# Changing a minibinder against flavoredoxin

The binder covers a surface of bacterial flavoredoxin made largely of loops and a helical stretch. Isoleucines and a valine form a hydrophobic patch, a phenylalanine and a histidine offer an aromatic one, and two arginines supply positive charge.

Target sequence: MANQNKVLWKPGTILAPVPVVMVTCSDLNGHDNIITVAWVGTVNSEPPMLSISIRRERYSFDLISNSKKFVVNIPDKTLVKATDICGVISGKNEDKFHLTGLSKGKSSSGGVPIILECPINIECDVHSEIDLGSHVMFIGKITGVQISEKYIDESNKFNIQKAQLLGFAHGSYYQLGKEVGSFGFSVKKR

Starting binder, 84 residues: GPKTFEDFPDEYRDFLDLLYRKLGAKRFFEVYYAPGNSRRFLDAFLEYVAENFRDPAEVAAALADDAGLDEMIDFVLEKVGISR

The structures and outcomes here all come from computation, and none is measured. Each variant is built on the running best, initially the starting binder. Changes are always to the binder, and target residues are identified as such.

1. If we introduce F5Y and R13N, should we expect the binder to improve? No, expect a decline. Both sit in helix 1. Y5 keeps the phenylalanine's contacts with target F168, H170 and G171. R13, despite lying near target R55 and R58, rests against target G87 and hydrogen-bonds to its backbone, whereas N13 only grazes the surface. Binder D7 also loses its salt bridge to target K10. Either the shorter reach or the added hydroxyl could be responsible.

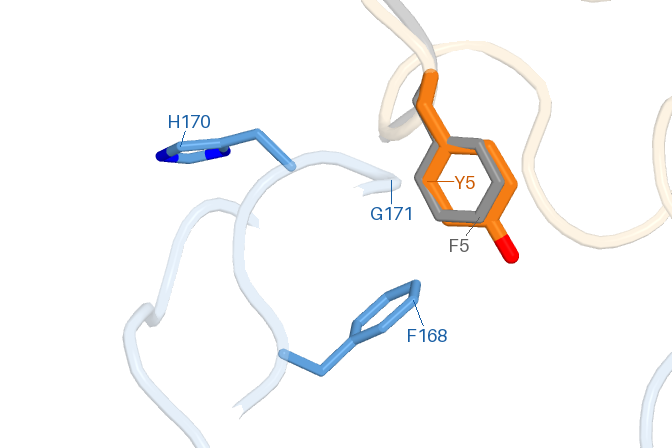
F5Y beside target F168, H170 and G171, with the old side chain gray, the new one orange and target residues blue. Only one of the repeated predictions is pictured each time, with dashes for its possible hydrogen bonds; some don't hold up in repeat predictions, and the text doesn't count them.

2. Is the variant with D7N and D14N predicted to bind more tightly than the running best? No, less tightly. In helix 1, D7 pairs with target K10, and D14 with target R55 and R58. Neither asparagine holds a lasting contact. Since size hardly changes, losing negative charge beside these basic loops is the likely cause, though the two positions cannot be separated.

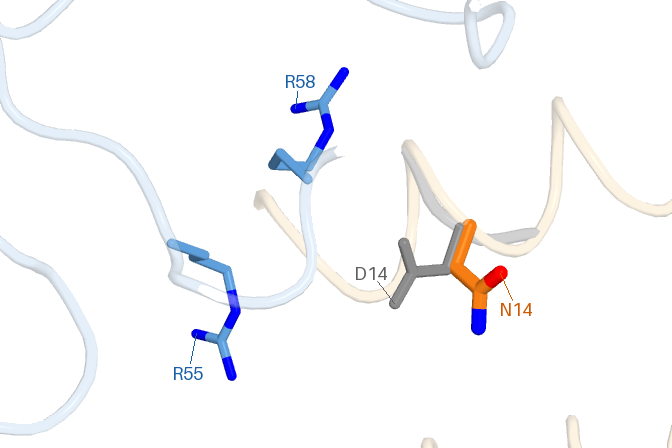
D14N beside target R55 and R58.

3. Is F29I with Y33H harmful or helpful? Harmful, the prediction suggests. Both lie in helix 2, and I29 still meets target I85. H33 keeps the hydrogen bond to target D84 but lacks tyrosine's packing against that residue and its bond to the backbone of target I85. The smaller ring may cover this target helix less well.

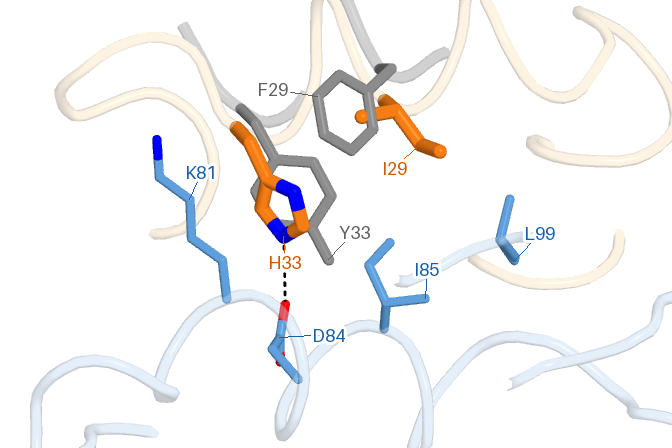
Y33H and F29I beside target K81, D84, I85 and L99.

4. Do F5S and Y32F make this a better binder? No, a worse one is predicted. Serine replaces the ring's packing against target F168, H170 and G171 with a hydrogen bond to the G171 backbone. Position 32, in helix 2, only brushes target D84 either way, so the missing ring at position 5 is the likelier cause.

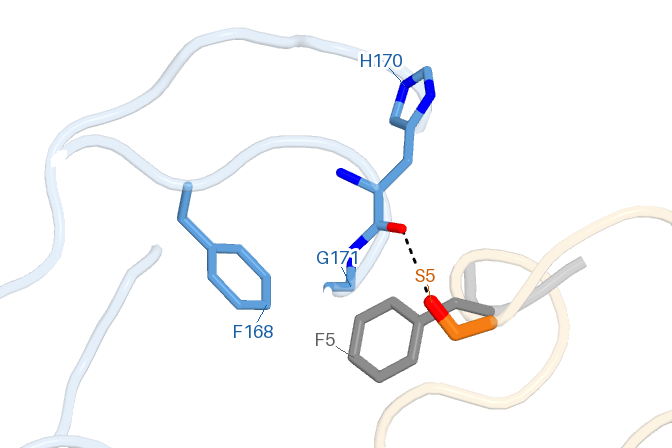
F5S beside target F168, H170 and G171.

5. If we introduce E6D and L16Q, should we expect an improvement? No, expect a steep decline. In helix 1, E6 lies against target T13, I14 and H170, and L16 covers target V88. The variant cannot be placed reliably, so its contacts are unknown. A polar amide plausibly suits the valine poorly, although E6D may contribute.

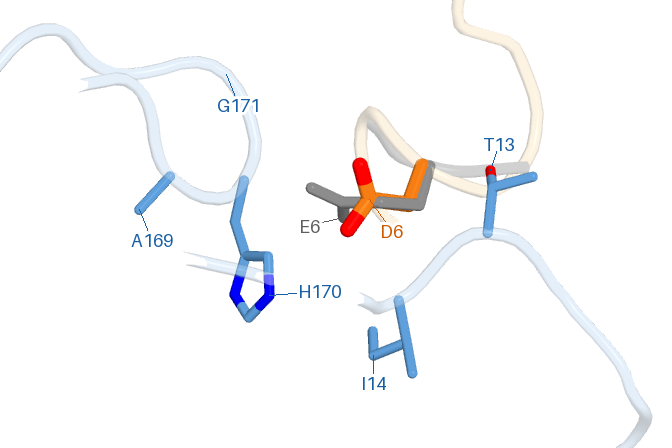
E6D, overlaid on the earlier design's pose, beside target T13, I14, A169, H170 and G171.

6. Is the variant with F5H and R13K expected to bind more tightly than the running best? No, less tightly. H5 touches the same target residues as F5. K13 stays against target G87 but loses arginine's hydrogen bond to that backbone, and it remains near the positive target R58. The lost bond or the more polar ring could explain the decline.

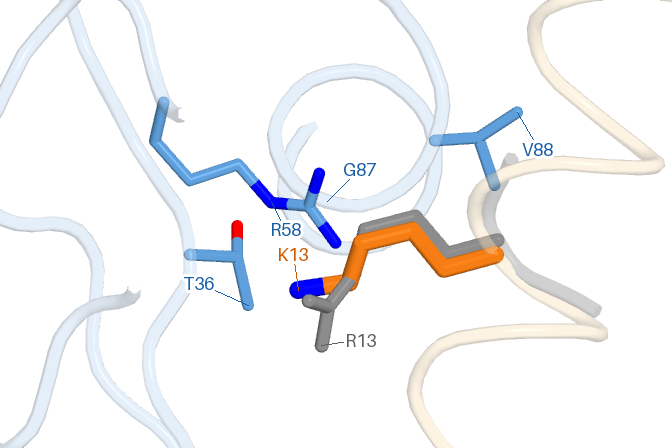
R13K beside target T36, R58, G87 and V88.

7. Is F5M with F28G harmful or helpful? Very harmful, by prediction, and no dependable binding arrangement emerges. Methionine removes the ring facing target F168 and H170. F28 only skims target V88 and I89, but glycine there could destabilize helix 2 or leave a cavity in the binder.

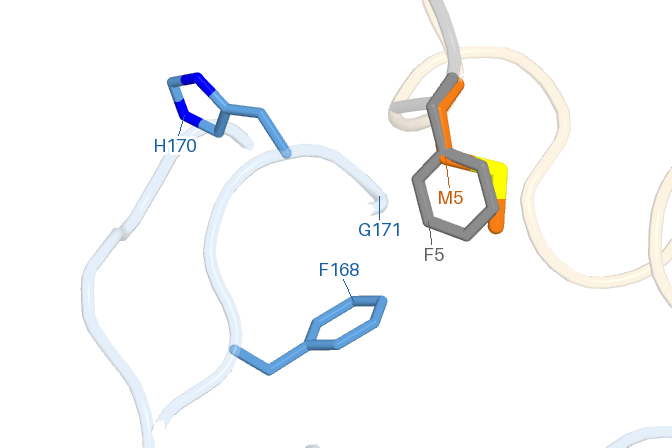
F5M beside target F168, H170 and G171.

8. Do F5R and D17F make this a better binder? No, it is modelled as worse. R5 retains contact with target G171 but leaves target F168 and H170. Further along helix 1, F17 trades aspartate's hydrogen bond to the target S90 backbone for packing against target I89 and S90. That new packing apparently fails to offset the losses.

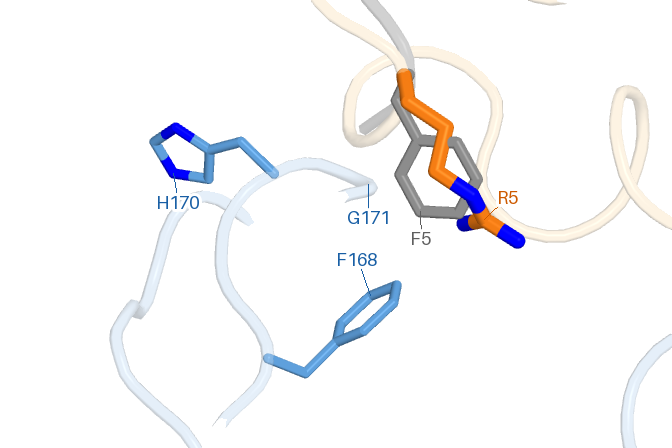
F5R beside target F168, H170 and G171.

9. If we introduce E6T and Y20F, should we expect the binder to improve? Yes, improvement is expected, and both helix 1 changes enter the running best. T6 keeps only the packing against target H170. F20 still lies against target I89 and E94, without tyrosine's hydrogen bond to the latter. Salt bridges from binder D7, D10 and D14 to target K10, R55 and R58, respectively, also disappear. These losses do not explain the gain, but they suggest those polar contacts are dispensable.

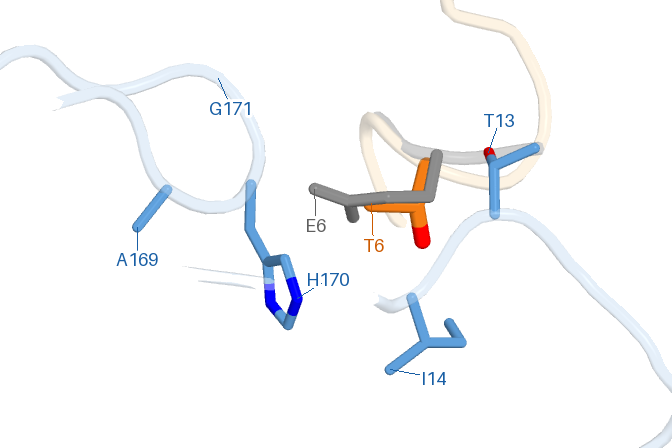
E6T beside target T13, I14, A169, H170 and G171.

10. Is the variant with T6Q and F20A predicted to bind more tightly than the running best? No, far less tightly. Q6 keeps target H170 and adds hydrogen bonding to target T13. A20, however, scarcely reaches target I89 and no longer meets target E94. Losing the large hydrophobic ring probably outweighs the added polar contacts.

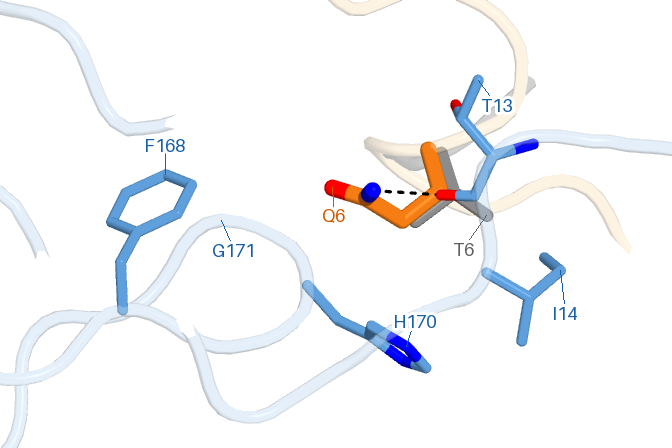
T6Q beside target T13, I14, F168, H170 and G171.

11. Is P9L with L16Y harmful or helpful? Severely harmful, according to the prediction. In helix 1, P9 originally just grazes target T13, while L16 sits against target V88. The variant has no trustworthy placement to inspect. Tyrosine may be too bulky for the space over the valine, or replacing proline may alter the local backbone.

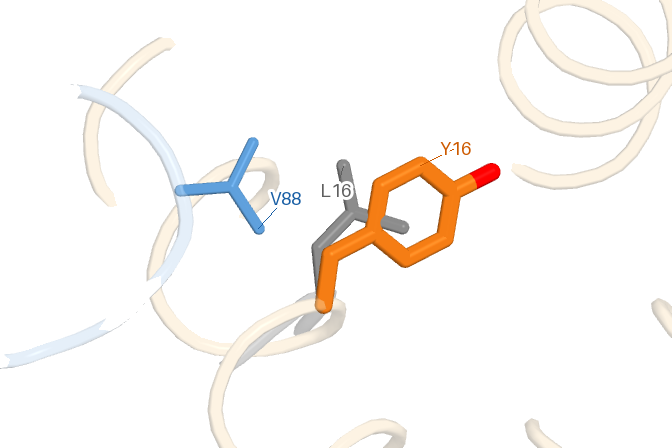
L16Y beside target V88.

12. Do F28L and Y33Q make this a better binder? No, a much worse one is predicted, with its position on the target uncertain. Helix 2 loses two rings: F28, at the fringe of target V88 and I89, and Y33, which spans target K81, D84 and I85. Glutamine can form hydrogen bonds, but probably cannot replace tyrosine's broad face.

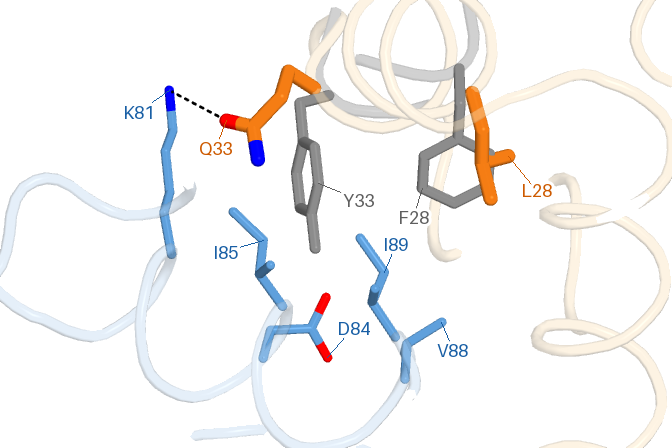
Y33Q and F28L beside target K81, D84, I85, V88 and I89.

13. If we introduce D7E and F28Y, should we expect an improvement? Yes, one is expected, and both changes carry forward. Like the residues they replace, E7 only brushes target K10, and Y28 target V88 and I89. Elsewhere, binder T6 gains packing against target I14. The charge and the ring are both preserved, and such small differences in contact leave the gain largely unexplained.

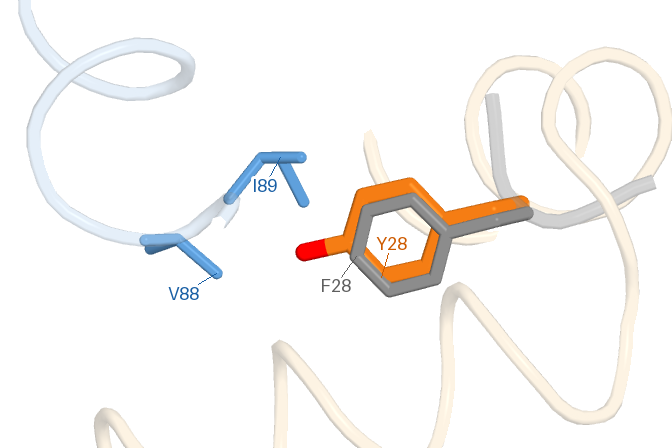
F28Y beside target V88 and I89.

14. Is the variant with Y32K and Y33N expected to bind more tightly than the running best? No, far less tightly, and the model settles on no reliable complex. Y32 hardly meets target D84, whereas Y33 hydrogen-bonds to it and lies across target K81 and I85. Asparagine is probably too small for that role, although lysine could also disturb helix 2.

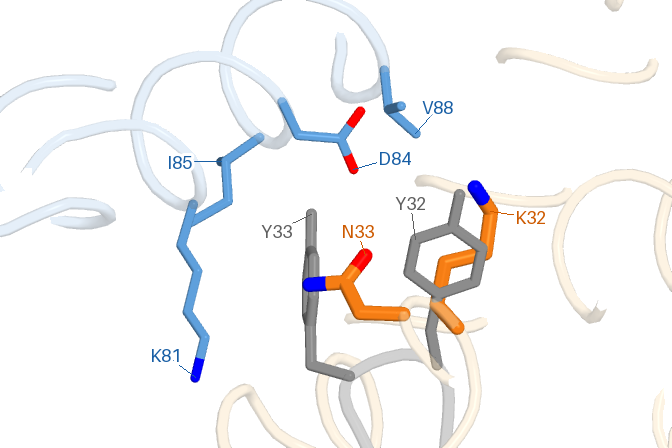
Y33N and Y32K beside target K81, D84, I85 and V88.

15. Is T6D with S83D harmful or helpful? Neither, the prediction suggests, so the running best stays. D6 keeps what T6 now has, a backbone hydrogen bond to target T13 and packing against target I14 and H170, and adds a hydrogen bond to that histidine. Position 83, in the binder's tail, makes no lasting contact either way. Tolerance of D6 here points to L16Q as the likelier problem in variant 5.

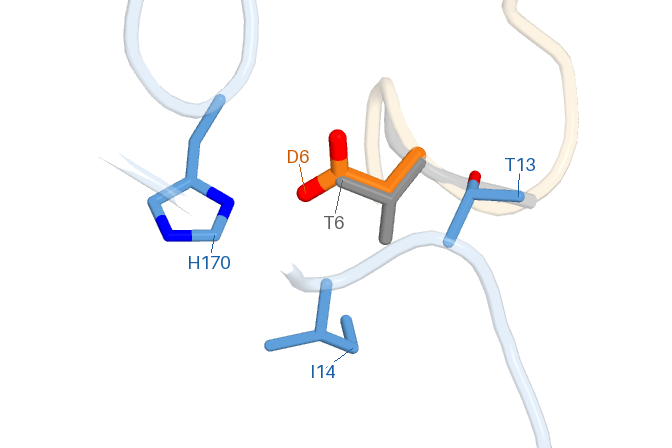
T6D beside target T13, I14 and H170.

16. Do R13Y and L16I make this a better binder? No, it is computed to be far worse. In the running best, R13 lies along target R58, G87 and V88, and L16 also meets that valine. The new contacts cannot be assigned with confidence. A rigid ring may not fit where flexible arginine does, and isoleucine's branching near the backbone may spoil leucine's fit.

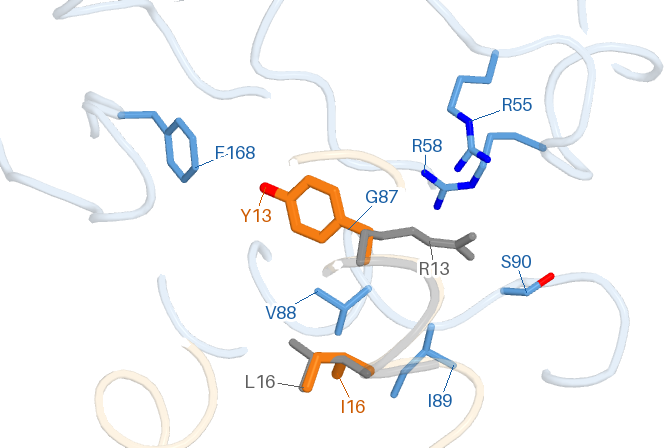
R13Y and L16I beside target R55, R58, G87, V88, I89, S90 and F168.

17. If we introduce F5N and F20H, should we expect the binder to improve? No, expect a large decline. F5 normally meets target F168, H170 and G171, and F20 meets target I89 and E94. No credible bound structure results. Making both positions polar plausibly weakens a hydrophobic anchor toward each end of helix 1.

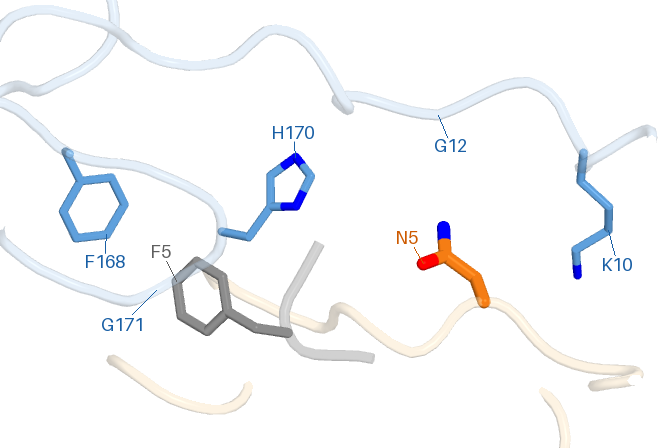
F5N, overlaid on the earlier design's pose, beside target K10, G12, F168, H170 and G171.

18. Is the variant with P9Q and F29L predicted to bind more tightly than the running best? Yes, more tightly, and both changes are kept. Q9 lightly touches target W39, where proline has no stable contact. L29 keeps target I85 but gives up target L99. Meanwhile, binder Y28 settles against target I89, and binder T6 leaves target I14. The smaller leucine may let helix 2 seat better, or removing proline may help helix 1; neither change is tested alone.

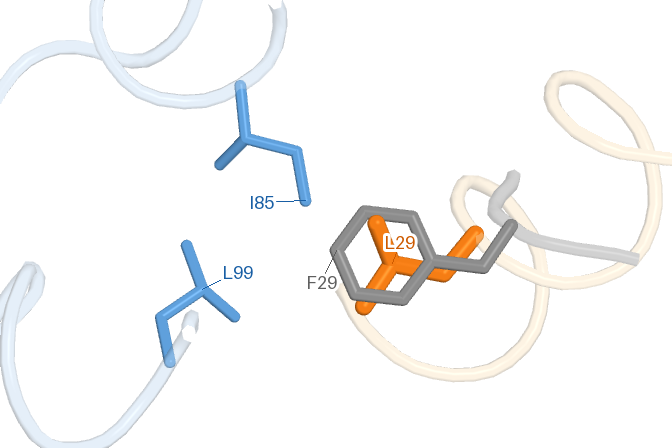
F29L beside target I85 and L99.

The best design overall is variant 18, which carries E6T, D7E, P9Q, Y20F, F28Y and F29L. It is predicted to be far better than the start, and its interface is modelled with confidence.

Final sequence: GPKTFTEFQDEYRDFLDLLFRKLGAKRYLEVYYAPGNSRRFLDAFLEYVAENFRDPAEVAAALADDAGLDEMIDFVLEKVGISR

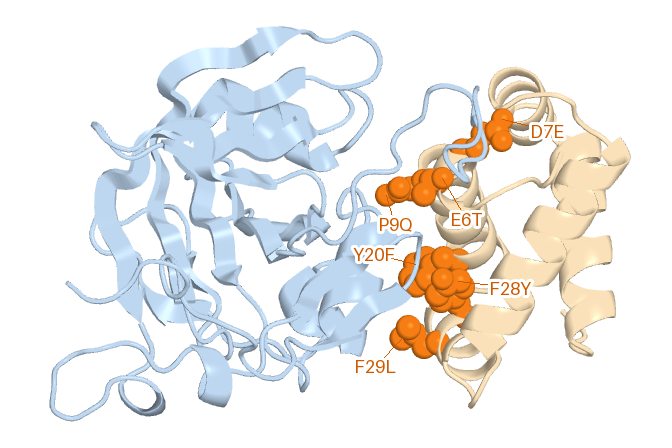
The whole final complex, with the target pale blue, the binder pale orange and side chains that differ from the start as orange spheres.

Because every variant pairs two changes, preferences at single positions are inferences. On the target's hydrophobic patch, the predictions favor binder L16 against target V88, rings at 20 and 28 against target I89, and leucine at 29 against target I85. They also favor F5 against target F168 and H170, and Y33, which both covers the target helix and hydrogen-bonds to target D84.

Around these anchors, the favored design uses R13 and D17 to reach the backbone of target V88 and S90, acids at 7 and 14 to pair with target K10 and R55, and the unvaried R39 to bond to target S172. Position 6 accepts threonine or aspartate.

The predictions argue against replacing F5, R13, L16 or Y33, even with similar residues, against shrinking the rings at 20 and 28, and against neutralizing both acids at 7 and 14. On this surface, they favor preserving well-fitted hydrophobic packing over adding hydrogen bonds.